Designing a minibinder against an RHS repeat-associated core domain

An arginine reaches out from a helix of the target, with other positively charged side chains and a small alanine close by. The target is an RHS repeat-associated core domain-containing protein from Pseudomonadota, and the binder is a helical minibinder of 63 residues. Every structure here is a computed model of the pair, and every binding outcome is a prediction drawn from such models, not a measurement.

Target sequence: MFRYYDSECGRFTQPDPLKLGAGLNLYQYTPNPINWLDPLGLTCATLEYRHQIKPNKKTNKAELRRQIRRQISALNKILEEEGLEGLKKRINNYDDVLEQEGRSFVNKLDPAGAGKVWLHEPDMRVGGLPSDVLGIGHSRENSIIGGNAIRLAEDILAMPEHVDKFRYKLVFS

Starting binder: MATKKQIEIVAEEAILQAIEEGMPEEFIEGLEKATNSLEELKKEYLKYFPDGDEFDDVLELLN

Co-folded model of the target and the binder:
């Protein structure tokens, strides 16, 4: 029934499959299909990830998008469980001590391998806990994500209280 | 020789990448049907990305 979910905002539709002849067969469902709009008052915000492409340094776009999806999924779990206010509190509690705790946690894990790192999901700068380490990814692409973290934290802190879900946009320059 | 699990990982990521890029439904449908081998997935990919670099990035996720 479902295809894949990627940025879930505004993709909720009636649970029954639509005729393909009338358009794309959208596999999205809502728990309460009263309207095709957002009947539960869900409001989605876009987190914009930015990367300057360098001619002499390759970026694996698939790996970058995979890591961003994991960041967004982890942030959306926090939104679901604690709300935007809870996420903002986490971001405001970030400091160098928390960062060092996260590094100490990772240092106790098995080595990730050459060119790889254990991934905080989400990054601690955007609300992750030191123990929120769920997988391994390429260090190059993780550093790109880390380079976005301060700006994204500021963007989240500025969001209105009714935001309850994130999607992402990846911009290359 | 790719295992069935490896083919599933690559296919799933290829489909997600195609959706995120806003690729035509024909491409996405082709990827969903090409789940038997990496060679089939690559053949579908080359229809839209002829130089092969985009598919190689997806393959690299296995490493």
């Amino acid at each position: 029934m479902f295809r894949y979910y990627d940025s879930e905002c505004g993709r909720f539709t009636q649970p029954d499959p639509l005729k393909l002849g009338a358009g794309l067969n959208l596999y999205q469902y809502t728990p309460n299909p009263i309207n095709w709009l957002d009947p539960l008052g869900l409001t989605c915000a876009t987190l914009e990830y930015r990367h300057q492409i360098k001619p002499n340094k390759k970026t694996n776009k698939a790996e970058l998008r995979r890591q961003i999806r994991r960041q967004i999924s982890a942030l959306n779990k926090i939104l679901e469980e604690e709300g935007l206010e809870g996420l903002k509190k986490r971001i405001n509690n970030y400091d160098d001590v928390l960062e060092q705790e996260g590094r100490s946690f990772v240092n106790k894990l098995d080595p990730a391998g050459a060119g790889k790192v254990w991934l905080h999901e989400p990054d601690m700068r955007v609300g992750g806990l030191p123990s929120d380490v769920l997988g391994i990814g390429h260090s190059r692409e993780n550093s790109i994500i880390g380079g976005n973290a301060i700006r994204l934290a500021e963007d989240i802190l500025a969001m209105p209280e009714h935001v309850d879900k994130f999607r992402y946009k990846l911009v290359f320059s | 020789m790719a295992t069935k699990k490896q083919i599933e990982i690559v296919a799933e990521e290829a489909i997600l990448q195609a959706i995120e890029e806003g690729m035509p439904e024909e491409f996405i449908e082709g990827l969903e049907k090409a789940t038997n081998s990496l060679e089939e997935l690559k053949k579908e990919y080359l229809k839209y990305f002829p130089d092969g670099d985009e598919f190689d990035d997806v393959l690299e996720l296995l490493n």

That arginine is Arg69, and in the starting design it forms salt bridges with the binder's Glu13 and Glu20. The binder meets the target mainly through its first and fourth helices. Each variant is made from the best design so far and compared with it.

What follows from Q17A, given that Gln17 in the binder's first helix lies against the target's Ala62 and Arg65 and hydrogen-bonds to the Ala62 backbone? The change is expected to hurt, so glutamine stays. The variant cannot be placed reliably on the target, but a plausible reason is that alanine has neither the reach nor the amide to make those contacts.

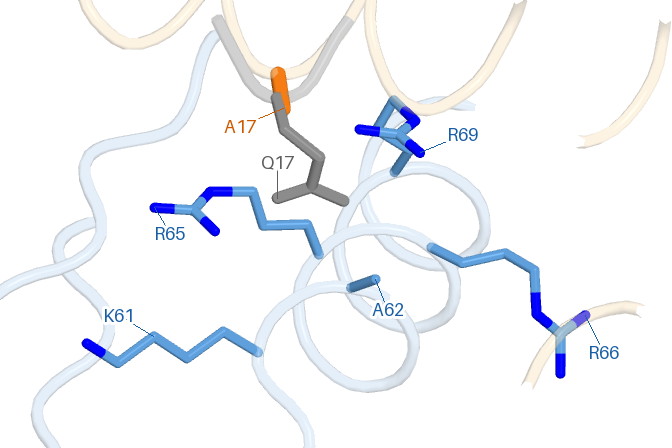
Q17A is shown with the old side chain in gray, the new one in orange, and the target's Lys61, Ala62, Arg65, Arg66 and Arg69 in blue. Each close-up shows one of several predicted models, with close polar atoms joined by dashes; the text counts only contacts that most of the models share.

Leu61, in the binder's fourth helix, rests on the target's Ala62, Glu63 and Arg66. How does L61H fare? It is expected to hurt badly and is dropped. No dependable bound arrangement emerges. The alanine and the carbon stems of its charged neighbors probably offer a nonpolar patch that suits leucine better than a flat, polar ring.

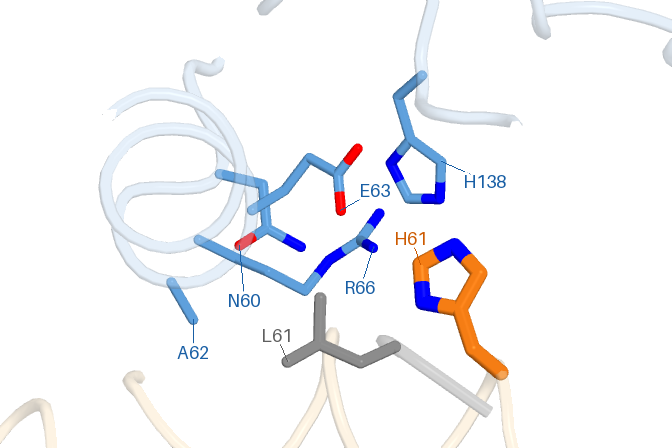
L61H is overlaid on the earlier design's pose, near the target's Asn60, Ala62, Glu63, Arg66 and His138.

What about E21A, at a first-helix glutamate that forms a salt bridge with the target's Arg65? This is expected to hurt a great deal, and Glu21 remains. The model leaves the variant's placement uncertain, though losing a negative charge beside so positive a surface may be the cause.

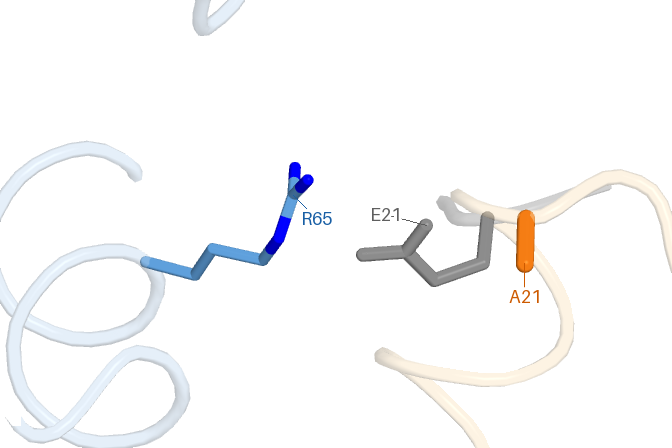
E21A is overlaid on the earlier design's pose, beside the target's Arg65.

The binder's Glu12, in the first helix, has no consistent target contact, while its Glu32, in the second, leans on the target's Arg3 and pairs with its charge. What do E12I and E32L do together? They are expected to hurt severely, and neither is kept. No trustworthy complex is obtained. Trading acids for hydrocarbons may reduce the attraction to the target, but the effect cannot be assigned to either change.

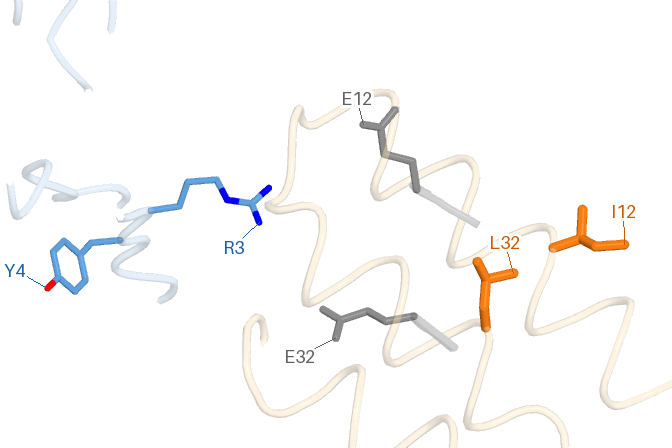
E32L and E12I are shown with the target's Arg3 and Tyr4.

Glu54, in the binder's fourth helix, only grazes the target's Lys61. What comes of shortening it with E54D? The change is expected to help, and this variant becomes the best design so far. Asp54 forms a salt bridge with Lys61, perhaps because the shorter chain holds its charge in a better spot. The binder also shifts: its Glu13 replaces its Gln17 against the target's Ala62, and backbone hydrogen bonds from its Asp57 and Asn63 to the target's Asn60 and Lys116, respectively, disappear.

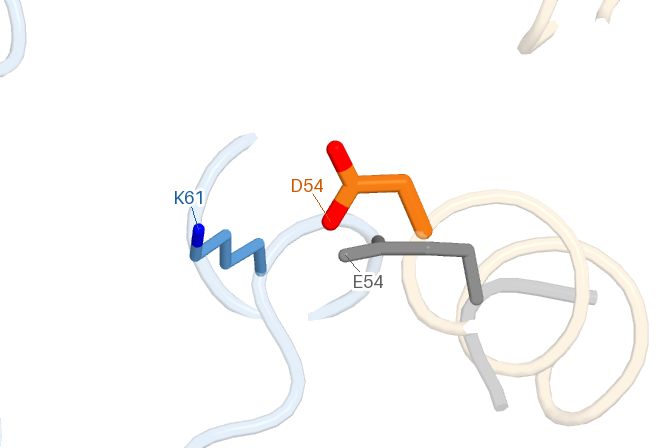
E54D is shown beside the target's Lys61.

In the binder's first helix, Glu20 pairs with the target's Arg69 and both touches and hydrogen-bonds to Tyr168. In its second helix, Glu25 brushes the target's Arg3. How do E20D and E25I fare together? The pair is expected to help, and both are carried forward. In a shifted pose, Asp20 keeps the glutamate's contacts and also nestles against Arg69, while Ile25 meets the target's Phe2. A closer fit of the acid, the new hydrophobic contact or both could be responsible.

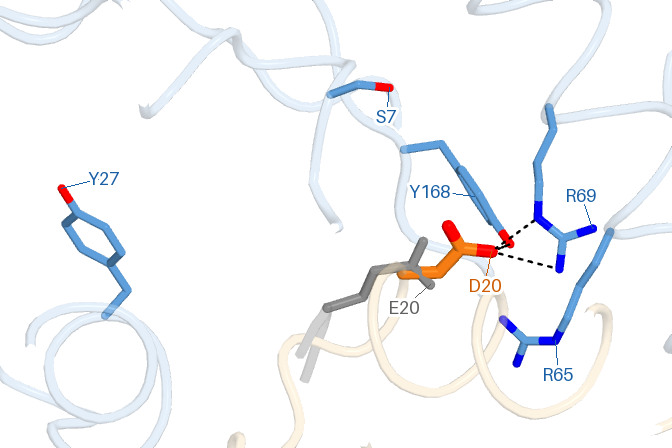
E20D is shown among the target's Ser7, Tyr27, Arg65, Arg69 and Tyr168.

The binder's Gln17 now lies against the target's Arg65, and Asp51, in a binder loop, has no lasting partner on the target. What is the effect of Q17D with D51E? Together they are expected to hurt greatly, so both are discarded. The variant has no reliable placement. An acid near arginine sounds attractive, but aspartate may be too short to stand in for glutamine, and a contribution from D51E cannot be excluded.

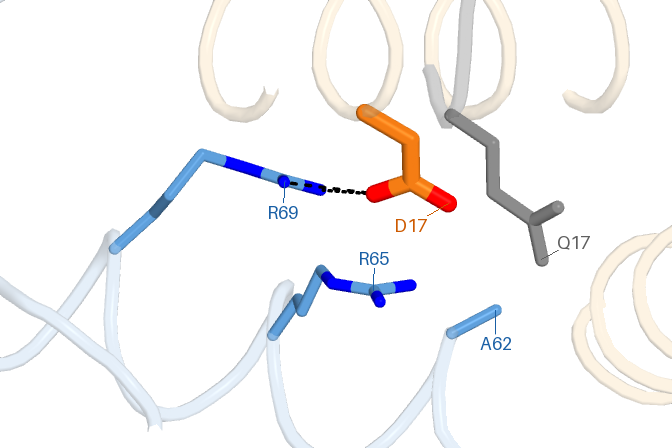
Q17D is shown with the target's Ala62, Arg65 and Arg69.

What does A14V do, at a position in the binder's first helix that makes no regular contact with the target? It is expected to help and joins the best design so far. Val14 makes no such contact either, but the binder settles differently. The target's Arg65 gains a salt bridge from Glu13 and a hydrogen bond from Gln17 while losing its bridge to Glu21, and the binder's Val58 meets the target's Ala62. The larger side chain may act indirectly, by adjusting how the helices sit.

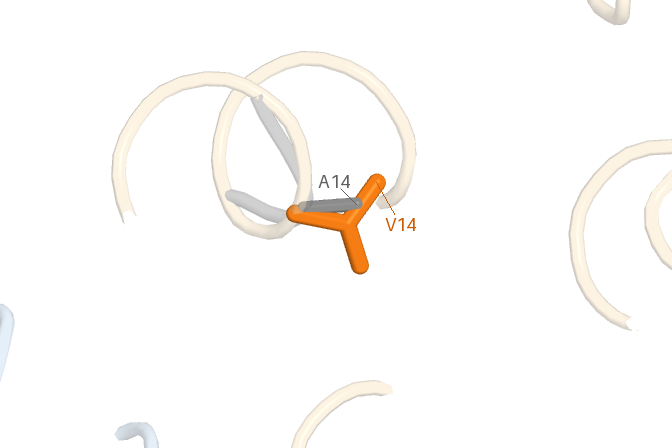
A14V is shown with the old binder overlaid on the new pose and no target residue near enough to draw.

Glu60, in the binder's fourth helix, hydrogen-bonds to the target's Asn60. How does E60P turn out? Proline is expected to hurt badly here and is not adopted. It hardly reaches Asn60, and as the binder moves, its Glu13 loses the bridge to Arg65, although its Asp20 gains one to the target's Arg11. Proline lacks both a polar side chain and a backbone amide hydrogen, so it probably disturbs the helix as well as removing the bond.

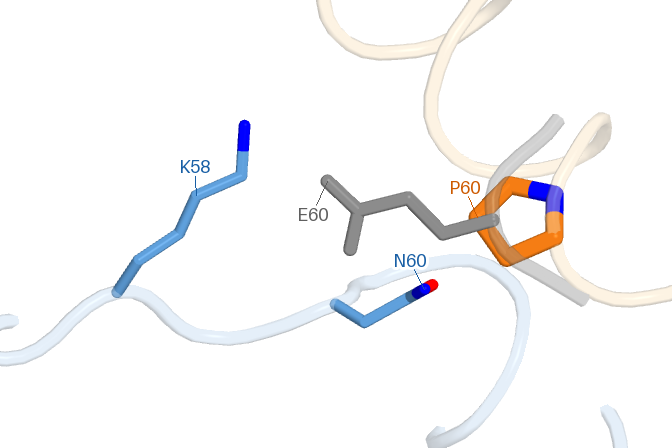
E60P is shown near the target's Lys58 and Asn60.

The binder's Leu16, in the first helix, sits against the target's Tyr27 and Arg69, whereas its Leu62, in the fourth, has no persistent target contact. What happens with L16M and L62I? The combination is expected to hurt, and both leucines stay. The pose moves, Met16 touches Arg69 but not Tyr27, and Ile62 still has no steady partner. Losing the tyrosine contact is a likely cost, though this variant does not separate the changes.

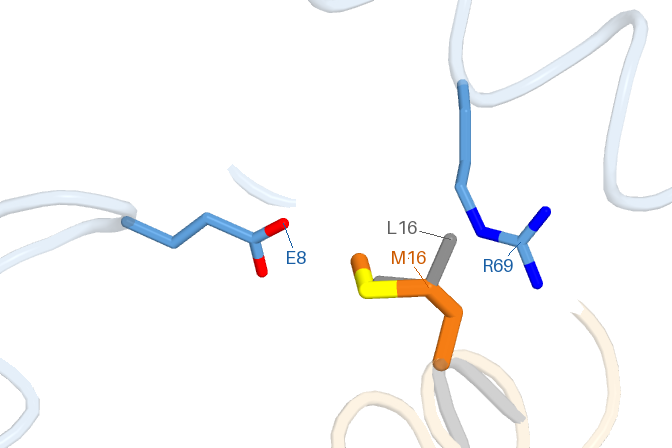
L16M is shown near the target's Glu8 and Arg69, with the old binder overlaid on the new pose.

With the binder's Gln17 both touching and hydrogen-bonding to the target's Arg65, what results from Q17N? It is expected to hurt markedly and is set aside. Asn17 still touches Arg65 but bonds to Arg69 instead. In the altered pose, the binder's Glu21 and Asp54 pair with Arg65, while its Glu13 lets go of Arg65 and Ala62. Since the amide is preserved, length seems to matter, which agrees with the alanine and aspartate variants.

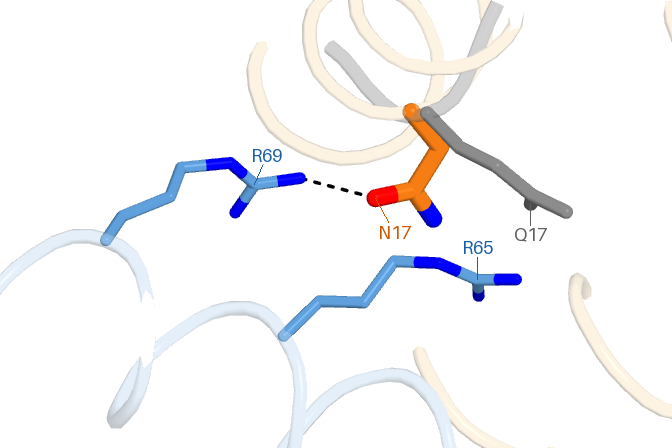
Q17N is shown with the target's Arg65 and Arg69.

Glu13, in the binder's first helix, rests on the target's Ala62 and forms salt bridges with Arg65 and Arg69. What does E13F bring? The change is expected to hurt severely, so the glutamate is retained. Phe13 lies against the target's Pro17, Leu18, Ala62 and Arg66, but the binder is displaced. Its Gln17 and Glu60 lose their hydrogen bonds, and its Asp54 switches from Lys61 to Arg65. The new packing apparently cannot make up for the lost polar network.

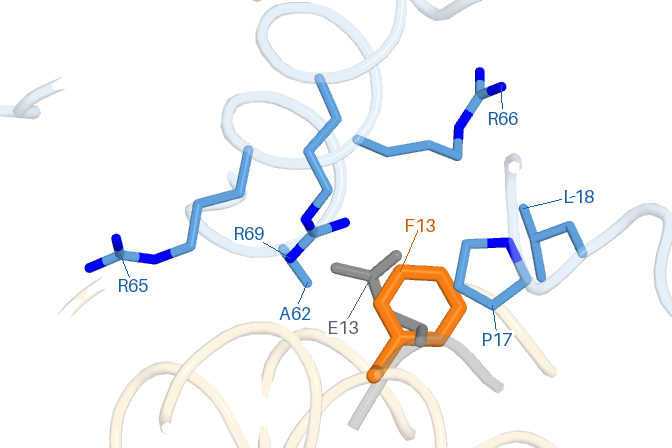
E13F is shown among the target's Pro17, Leu18, Ala62, Arg65, Arg66 and Arg69.

In the binder's first helix, Glu8 skims the target's Leu24, and Leu16 contacts Tyr27 and Arg69. How does the variant with E8R and L16A compare? It is expected to hurt and is not carried forward. The binder shifts, its Arg8 finds no stable contact, and its Ala16 reaches only Arg69. The lost Tyr27 contact is again a suspect, but so is the added positive charge.

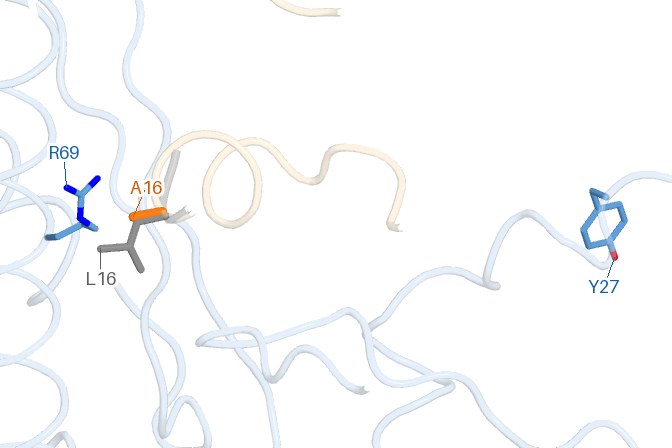
L16A is shown with the target's Tyr27 and Arg69.

What does L61F do where the binder's leucine meets the target's Ala62, Glu63 and Arg66? It is expected to hurt a great deal, and leucine stays. Phe61 touches the same residues from a shifted pose, so the contacts alone do not explain the result. Taken with histidine, it suggests that this patch accommodates rings poorly, whether polar or not.

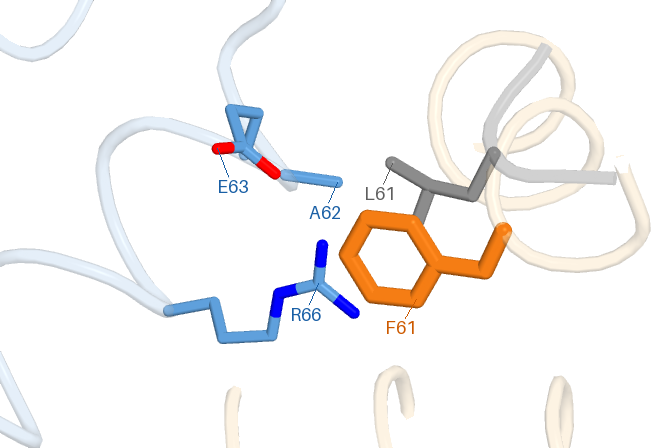
L61F is shown with the target's Ala62, Glu63 and Arg66.

How does L16Q fare, with a neutral amide replacing the leucine that lies on the target's Tyr27 and Arg69? This change is expected to hurt, leaving the best design so far as it is. The pose adjusts, and Gln16 keeps only the Arg69 contact. With no second change involved, this strengthens the inference that leucine's fit against the tyrosine matters.

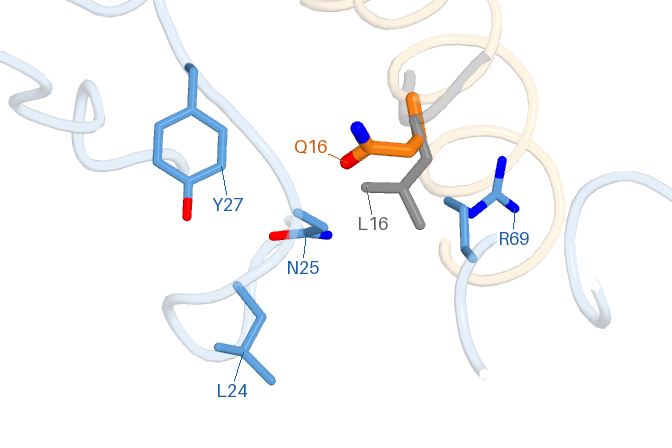
L16Q is shown near the target's Leu24, Asn25, Tyr27 and Arg69.

What of L16D, which puts a negative charge where the same leucine meets Tyr27 and Arg69? The acid is expected to hurt and is not kept. In the shifted complex, Asp16 touches the target's Arg69 without forming a salt bridge and misses Tyr27. The position seems to call for nonpolar shape more than for charge.

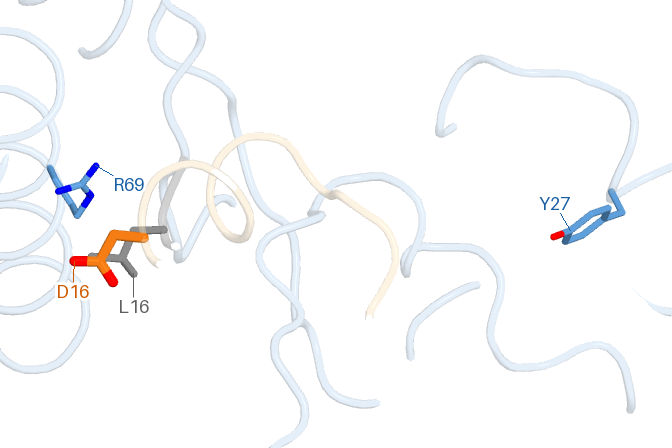
L16D is shown beside the target's Tyr27 and Arg69.

The best design overall carries A14V, E20D, E25I and E54D. Together these changes are expected to help greatly relative to the start, and the interface is modeled with confidence.

Final binder: MATKKQIEIVAEEVILQAIDEGMPIEFIEGLEKATNSLEELKKEYLKYFPDGDDFDDVLELLN

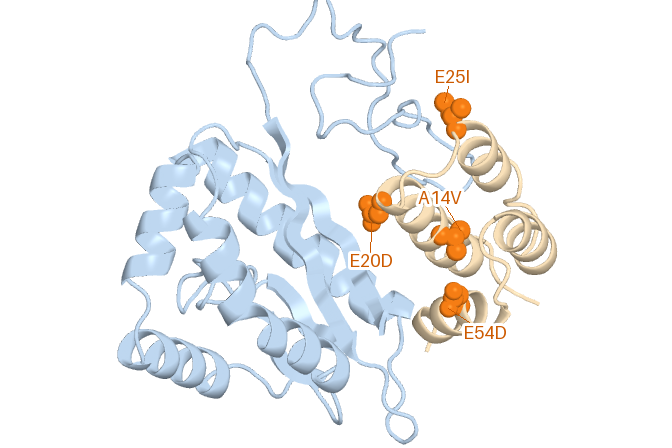
The whole final complex is shown with the target in pale blue, the binder in pale orange and the side chains that differ from the start as orange spheres.

The predictions favor a binder that meets this target's positive helix with well-placed acids: Glu13 for the target's Arg65 and Arg69, Asp20 for Arg69 and nearby Tyr168, and Asp54 for Lys61. Hydrogen bonds complete the network, with the binder's Gln17 reaching Arg65 and its Asp57 and Glu60 engaging the target's Asn60. Branched aliphatic side chains supply the packing: Leu16 on the target's Tyr27 and Arg69, Ile19 on Pro15 and Tyr27, and Val58 and Leu61 around Ala62. The binder's Val14 is favored without a steady contact of its own, while Asp20 and Ile25 are supported only as a pair.

The predictions argue against rings at binder positions 13 and 61, shorter side chains at 17, proline at 60, and replacements at 16 that give up the target's Tyr27. They also discourage swapping acids for nonpolar residues at 21, or at 12 and 32 together. Length deserves as much attention as charge, since removing a single methylene group is expected to help at position 54 and to hurt badly at position 17.